# Editing a nanobody against a PaaI family thioesterase

The target is a PaaI family thioesterase from an Alphaproteobacteria bacterium.

Target sequence: MTLQLPDGYSEIVMENPFLDLVGPIYGRDNEGRIEIGLYADDRHKNPGGVVHGGLLMTLVDNLMGATIHHTVGARYAATVSLNCDFLSATKPGEWISGIGEVTRHTRSMVFIRGDIKADDRLVMSATGIFKFLDKPTTR

Starting nanobody, numbered sequentially along the chain: QVQLVESGGGLVQAGGSLRLSCAASGFTFSSYYMAWYRQAPGKEREWVAAISSDGSSTKYADSVKGRFTISRDNAKNTVYLQMNSLKPEDTAVYYCYVIGAFYYWGQGTQVTVSA

Modelled complex:
């Protein structure tokens, strides 16, 4: 069965075993701005029947890492701090997507924000602090 | 493994033309949107152009509209950037990019436009 994606999205090609547990995850490059997205389904529910907040945190953390690597240089960065405000519940069947924006970087640190939407509704606002690594981990 | 190999760069006088190529492997090329980026010395990498998986839709940065054309050949797993009316400010290393493969960058190809 072919999944209908918003225009410009492709399945992420990088192996990420943790993301594979919740995937598939999709990516889009909107004129240089990285976006990621996922269709929520029953696997993502908490006991109350809405999408688990941890899924949104997983998405925004990965969105931020990818955005940093894409925009401020081909350097990997590790999460130091991630602060998330959960603004609205999400449900299976919704398209959950996010964009990130680096707000400032230094030689060793990056400050970034990210927003997650369910369809057109803002559901999470997040900020992150990341530290650049000396060498990327590749496998 | 995603692999991207850019070629076709060189030194050219202002007003001249170059055609860049990017050979791609390690993924189903015809299923992915592709893009070109560039990075001038001391500047952040910037988006230049993008093309849909079947080639039917293209987008361009304002600074290159009307001068650059992105295209692709899915039988050859290759994306192209035709650059016309080149200006010194187009001087940069040019990179192709697989949309959805956030961490994979090739070596790039140097384009130098002299006055």
């Amino acid at each position: 069965m072919t999944l209908q994606l918003p225009d410009g999205y492709s399945e992420i090609v990088m192996e990420n075993p943790f993301l594979d547990l919740v995937g598939p995850i999709y990516g889009r490059d909107n004129e240089g701005r990285i976006e990621i997205g996922l269709y929520a389904d029953d696997r993502h529910k908490n006991p109350g029947g809405v999408v688990h907040g941890g899924l949104l945190m997983t998405l925004v953390d990965n969105l931020m890492g990818a955005t940093i690597h894409h925009t401020v240089g081909a350097r990997y960065a590790a999460t130091v701090s991630l602060n998330c405000d959960f603004l609205s519940a999400t449900k299976p069947g919704e398209w959950i997507s996010g964009i990130g924006e680096v707000t400032r970087h230094t030689r060793s640190m990056v400050f970034i924000r990210g927003d997650i939407k369910a369809d057109d509704r803002l559901v999470m606002s997040a900020t992150g602090i990341f530290k650049f690594l000396d060498k990327p981990t590749t496998r | 493994q995603v692999q991207l190999v850019e070629s076709g760069g060189g030194l050219v006088q202002a007003g001249g033309s170059l055609r860049l190529s990017c050979a791609a492997s390690g993924f189903t090329f015809s299923s992915y949107y592709m893009a070109w980026y560039r990075q001038a010395p001391g500047k952040e990498r910037e988006w230049v152009a993008a093309i849909s998986s079947d080639g039917s839709s293209t987008k361009y940065a304002d600074s290159v509209k009307g001068r650059f054309t992105i295209s692709r050949d899915n039988a050859k797993n290759t994306v192209y950037l035709q650059m016309n009316s080149l200006k010194p400010e187009d001087t940069a290393v040019y990179y192709c990019y697989v949309i959805g493969a956030f961490y994979y960058w090739g070596q790039g190809t140097q384009v130098t436009v002299s006055a």

Every structure and outcome here is a computer prediction, and none has been measured.

## Trial 1: p.Val98Trp

What happens when Val98, in the binder's CDR3, becomes tryptophan? Predicted binding is greatly improved, and the variant becomes the current lead.

Valine makes no steady contact, whereas tryptophan hydrogen-bonds to target Ser10 and packs against Ser10 and Val13. Its large ring, carrying an NH donor, probably reaches a loop that valine cannot. Binder Tyr33 and Ile99 also gain packing, while binder Val2 and Tyr32 let go of Val13 and Tyr32 loses its bond to the target's Glu11 backbone.

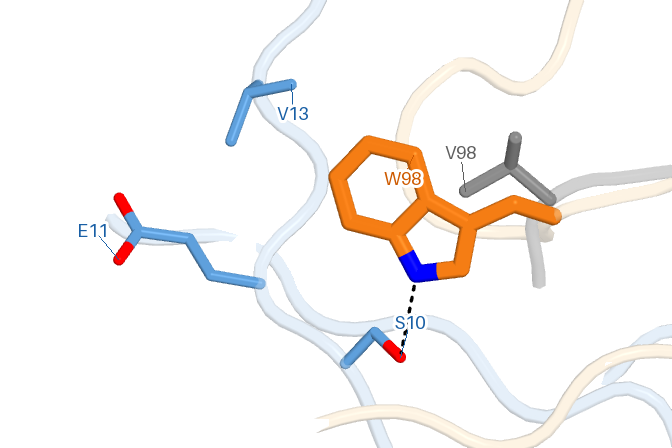
The p.Val98Trp edit beside target Ser10, Glu11 and Val13, with the old side chain gray, the new one orange and target residues blue. Here and below, any dashes link polar atoms that lie close in one sampled model; the discussion ignores those that don't recur across predictions.

## Trial 2: p.Tyr33Arg

How does arginine compare with Tyr33 in the binder's CDR1? It ranks lower, so tyrosine stays.

Tyrosine hydrogen-bonds to target Asp7 and rests against Asp7 and Gly8. Arginine could in principle pair with an aspartate, but it only grazes target Gly8 and Asp29. A flat, rigid ring seems to suit this loop better, and new framework contacts around target Thr71 to Gly73 apparently fail to compensate.

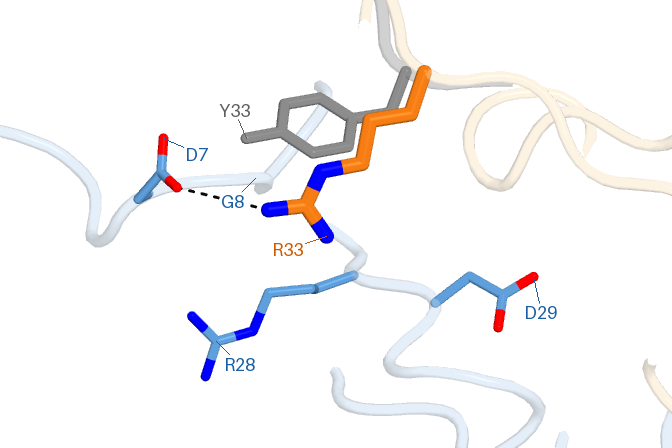
The p.Tyr33Arg edit with target Asp7, Gly8, Arg28 and Asp29.

## Trial 3: p.Ala35Arg and p.Tyr97Pro

What follows from arginine at binder position 35 in CDR1, together with proline at 97 in CDR3? The pair is strongly disfavored by the calculation and is dropped.

In the current lead, Ala35 just brushes target Asp29, and Tyr97 packs against His70 in a target helix. The variant cannot be placed reliably. Arginine may be too large, while proline removes both a ring and a backbone NH, but their effects cannot be separated.

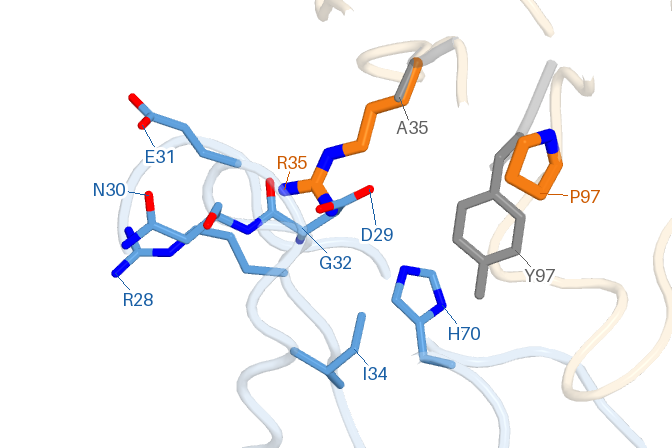
The p.Ala35Arg and p.Tyr97Pro variant laid onto the earlier pose, near target Asp29 and His70.

## Trial 4: p.Tyr33Lys and p.Gly100Ile

How does the binder fare with lysine at 33 and isoleucine at CDR3 position 100? It is expected to be a much weaker binder, and neither edit is kept.

The current lead uses Tyr33 to hold target Asp7 and Gly8, and Gly100 forms a backbone-to-backbone hydrogen bond with target Val13. With both replaced, no dependable pose emerges. Either edit could be responsible.

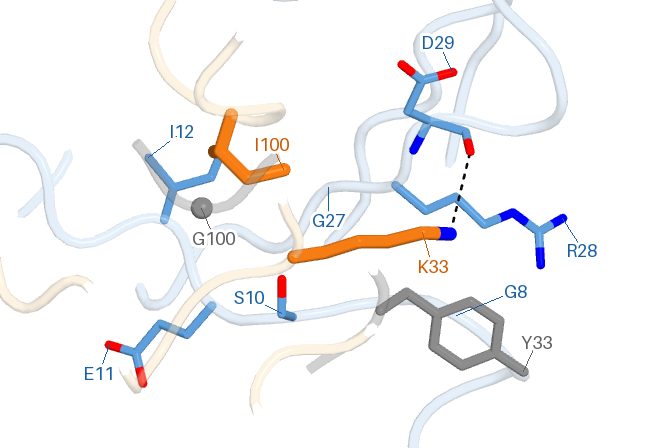
The p.Tyr33Lys and p.Gly100Ile edits, with target residues including Gly8, Ser10 and Ile12.

## Trial 5: p.Ile99Ala

What is the effect of alanine in place of the binder's CDR3 Ile99? Predicted binding is sharply reduced, so isoleucine remains.

Isoleucine lies against Gly27, Arg28 and Ile34 on the target's strands. Alanine touches Arg28 and Asp29 but misses Gly27 and Ile34, and binder Phe102 also loses Ile34. This surface probably needs more hydrophobic bulk than a methyl group supplies.

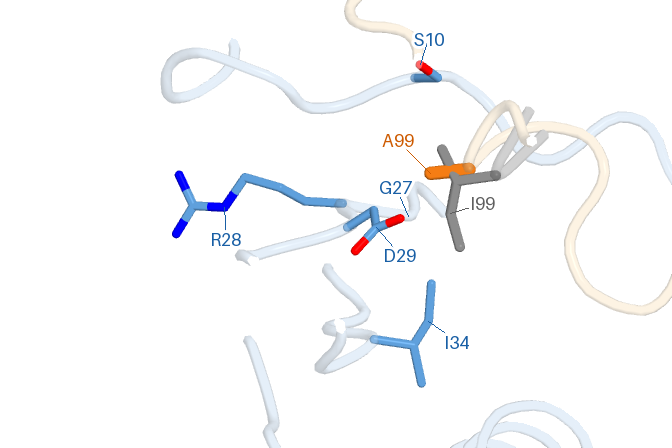
The p.Ile99Ala edit with target Gly27, Arg28, Asp29 and Ile34.

## Trial 6: p.Tyr32Val

Where does valine at the binder's CDR1 position 32 leave the design? The variant ranks higher and takes over as the current lead.

Tyrosine packs against target Ser10, while valine scarcely reaches it. The contacts do not explain the gain. One possibility is that a smaller residue leaves more room for binder Trp98, which also meets Ser10.

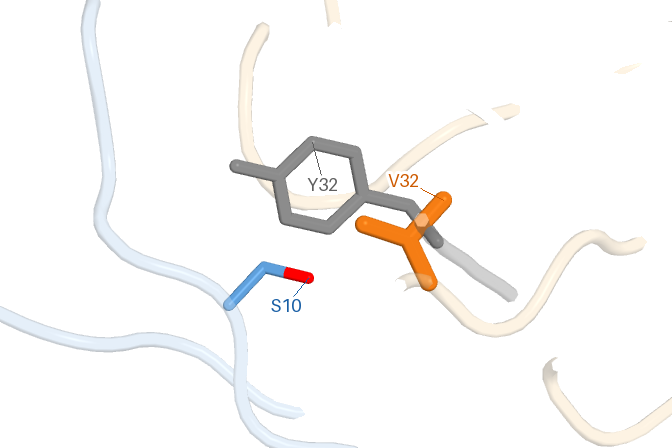
The p.Tyr32Val edit beside target Ser10.

## Trial 7: p.Gly100Ile

What does isoleucine at binder position 100 do on its own? It ranks far lower, and glycine is retained.

The model finds no trustworthy pose to replace the one in which Gly100 bonds to the target's Val13 backbone. A branched side chain may obstruct that close approach. This edit alone could account for trial 4, although the current lead now also carries Val32.

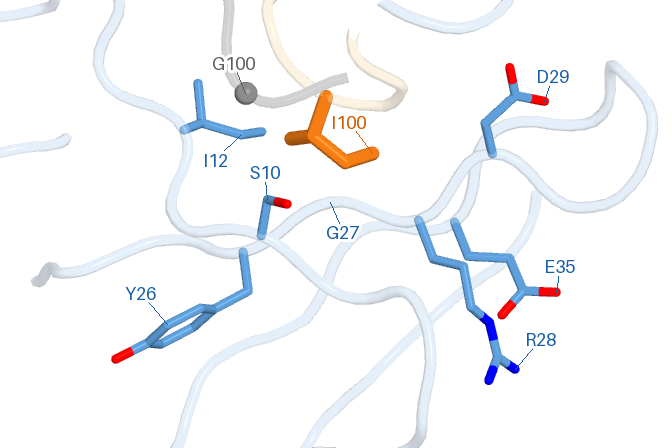
The p.Gly100Ile variant laid onto the earlier pose, near target Ser10, Ile12 and Gly27.

## Trial 8: p.Gly100Arg

And what of long, flexible arginine at the same position? The calculation strongly disfavors it, leaving the current lead in place.

Arginine keeps the backbone bond to target Val13, packs against Ser10 and Val13, and hydrogen-bonds to the Glu11 backbone. However, binder Trp98 loses its bond and packing with Ser10, and binder Tyr33 loses its packing on Asp7. The new contacts appear to displace more valuable ones.

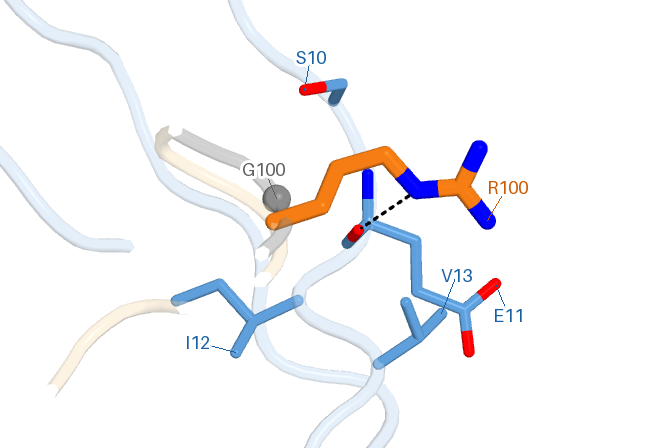
The p.Gly100Arg edit with target Ser10, Glu11, Ile12 and Val13.

## Trial 9: p.Gly100Tyr

How does an aromatic residue, tyrosine, do at binder position 100? Predicted binding is greatly reduced, and the edit is discarded.

The complex is too uncertain to show whether the backbone bond to target Val13 survives. Branched, charged and aromatic replacements all do poorly, suggesting that this position needs glycine's small size or backbone freedom.

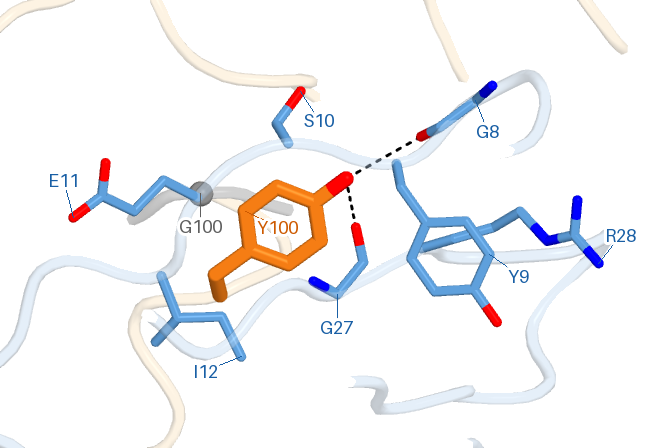
The p.Gly100Tyr edit among target residues including Ser10, Glu11 and Ile12.

## Trial 10: p.Lys59Asp

What comes of changing Lys59, in the binder's CDR2, to aspartate? The result is expected to be a far weaker binder, so lysine stays.

Lysine packs against Glu31 in a target loop and forms a salt bridge with it. The variant has no reliable pose. Aspartate is shorter and negatively charged, so it probably replaces attraction with repulsion.

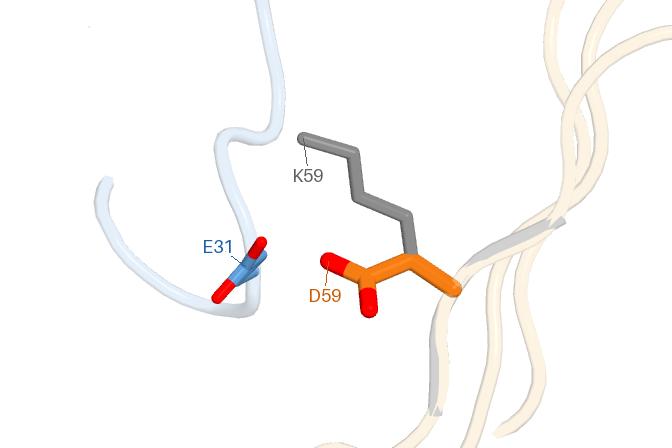
The p.Lys59Asp variant laid onto the earlier pose, beside target Glu31.

## Trial 11: p.Ala101Gly and p.Phe102Gly

What happens when the binder's CDR3 residues Ala101 and Phe102 both become glycine? The calculation favors the pair, and both edits enter the current lead.

Ala101 has no steady contact, and Phe102 packs against target Ile34 and Ala66. Both glycines graze target Met14, and Gly102 also brushes Ile12. Meanwhile, binder Tyr103 gains packing on Ala66 and a hydrogen bond to the target's Gly65 backbone. A slimmer, more flexible loop may let Tyr103 settle against this helix, though neither edit can be credited alone.

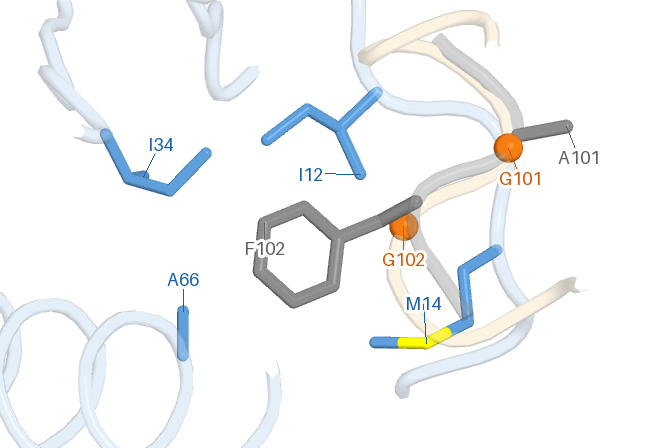
The p.Ala101Gly and p.Phe102Gly edits with target Ile12, Met14, Ile34 and Ala66.

## Trial 12: p.Trp98Val and p.Tyr103Leu

How does the binder's CDR3 do with valine at 98 and leucine at 103? This variant ranks much lower and is set aside.

In the current lead, Trp98 holds target Ser10 and Val13. Tyr103 packs against target Met14, Ala66, His69 and Tyr76, and hydrogen-bonds to the Gly65 and Ala66 backbones. Neither replacement offers a ring or a side-chain hydrogen bond, and no clear pose results. Trial 1 suggests that losing tryptophan is costly, but leucine's share is unknown.

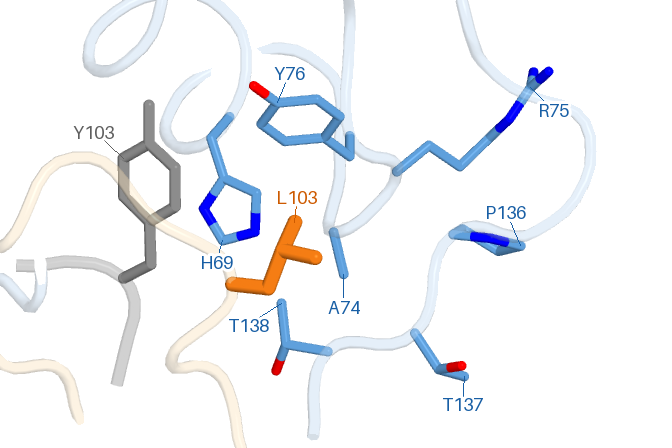
The p.Tyr103Leu edit near target His69, Ala74, Arg75 and Tyr76.

## Trial 13: p.Tyr33Lys and p.Tyr103Leu

What if leucine at binder position 103 is paired with lysine at 33? Predicted binding is heavily reduced, and both tyrosines stay.

The edits remove the rings that meet the target's Asp7 loop and Ala66 helix, and the binder's placement becomes uncertain. Both tyrosines plausibly matter, but neither of these edits is tested alone.

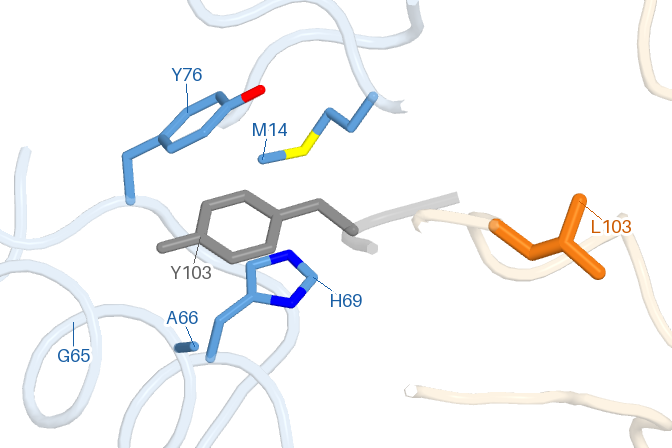
The p.Tyr103Leu edit laid onto the earlier pose, with target Met14, Gly65, Ala66, His69 and Tyr76.

## Trial 14: p.Tyr97Ser

How does serine compare with the binder's Tyr97? It is strongly disfavored by the calculation and is not carried forward.

Tyrosine packs against target His70, whereas the serine variant yields no convincing pose. Serine keeps a hydroxyl but lacks the ring, so aromatic bulk is probably what counts. The proline in trial 3 fits that reading.

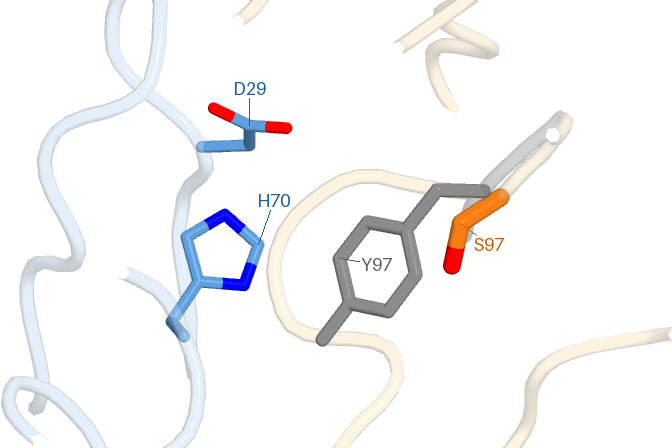
The p.Tyr97Ser variant laid onto the earlier pose, near target Asp29 and His70.

## Trial 15: p.Tyr33Asn and p.Lys59Asn

What does asparagine do at both binder positions 33 and 59? The variant ranks far lower, and the current lead stands.

Asparagine can hydrogen-bond, but it lacks Tyr33's ring for target Asp7 and Gly8, and Lys59's charge for target Glu31. No reliable pose is found. The result agrees with trials 2 and 10 without showing which loss matters more.

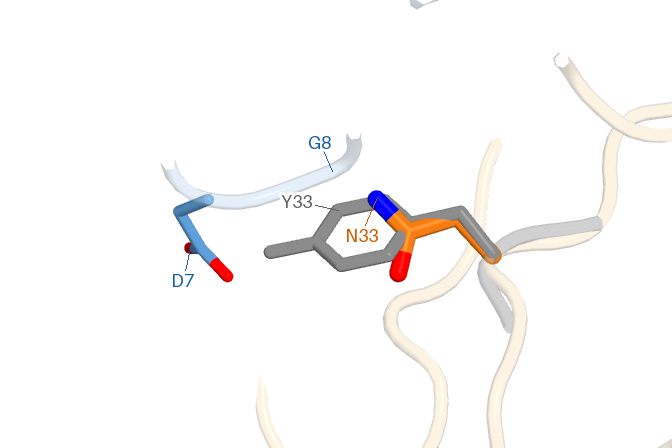
The p.Tyr33Asn edit laid onto the earlier pose, beside target Asp7 and Gly8.

## The best design

The best design comes from trial 11 and carries p.Tyr32Val, p.Val98Trp, p.Ala101Gly and p.Phe102Gly. It ranks far higher than the start, and its interface is predicted with confidence.

Its sequence: QVQLVESGGGLVQAGGSLRLSCAASGFTFSSVYMAWYRQAPGKEREWVAAISSDGSSTKYADSVKGRFTISRDNAKNTVYLQMNSLKPEDTAVYYCYWIGGGYYWGQGTQVTVSA

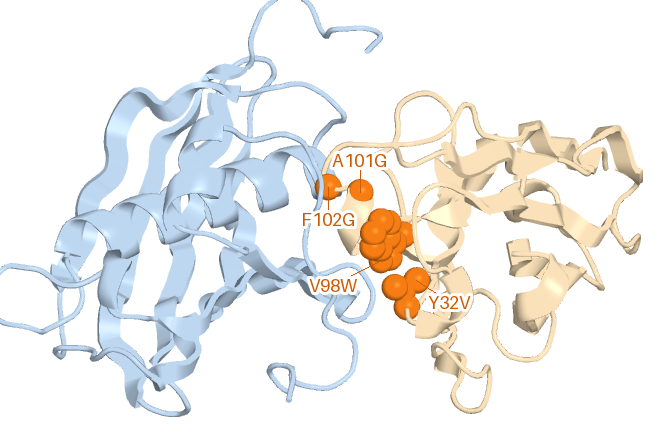
The final complex, with the target pale blue, the binder pale orange and the side chains that differ from the start as orange spheres.

## What this target wants

The predictions favor a CDR3 that alternates large contact residues with glycine. Binder Tyr97 supplies a ring for target His70, Trp98 a ring and hydrogen bond for Ser10, and Ile99 hydrophobic bulk for the strands around Ile34. Gly100 pairs with the target's Val13 backbone, and glycines at 101 and 102 are favored together. Tyr103 packs and hydrogen-bonds against the target's Ala66 helix, though it is never edited alone.

Outside CDR3, the predictions favor valine over tyrosine at binder position 32, tyrosine at 33 for target Asp7, and a positive charge at 59 for target Glu31. Framework residues Tyr37, Glu44, Trp47 and Trp105 also touch the target but are untested.

The calculation disfavors bulky side chains at binder position 100, small ones at 97 to 99, arginine at 33 and a negative charge at 59. It also disfavors added contacts that come at the cost of Trp98's hold on target Ser10.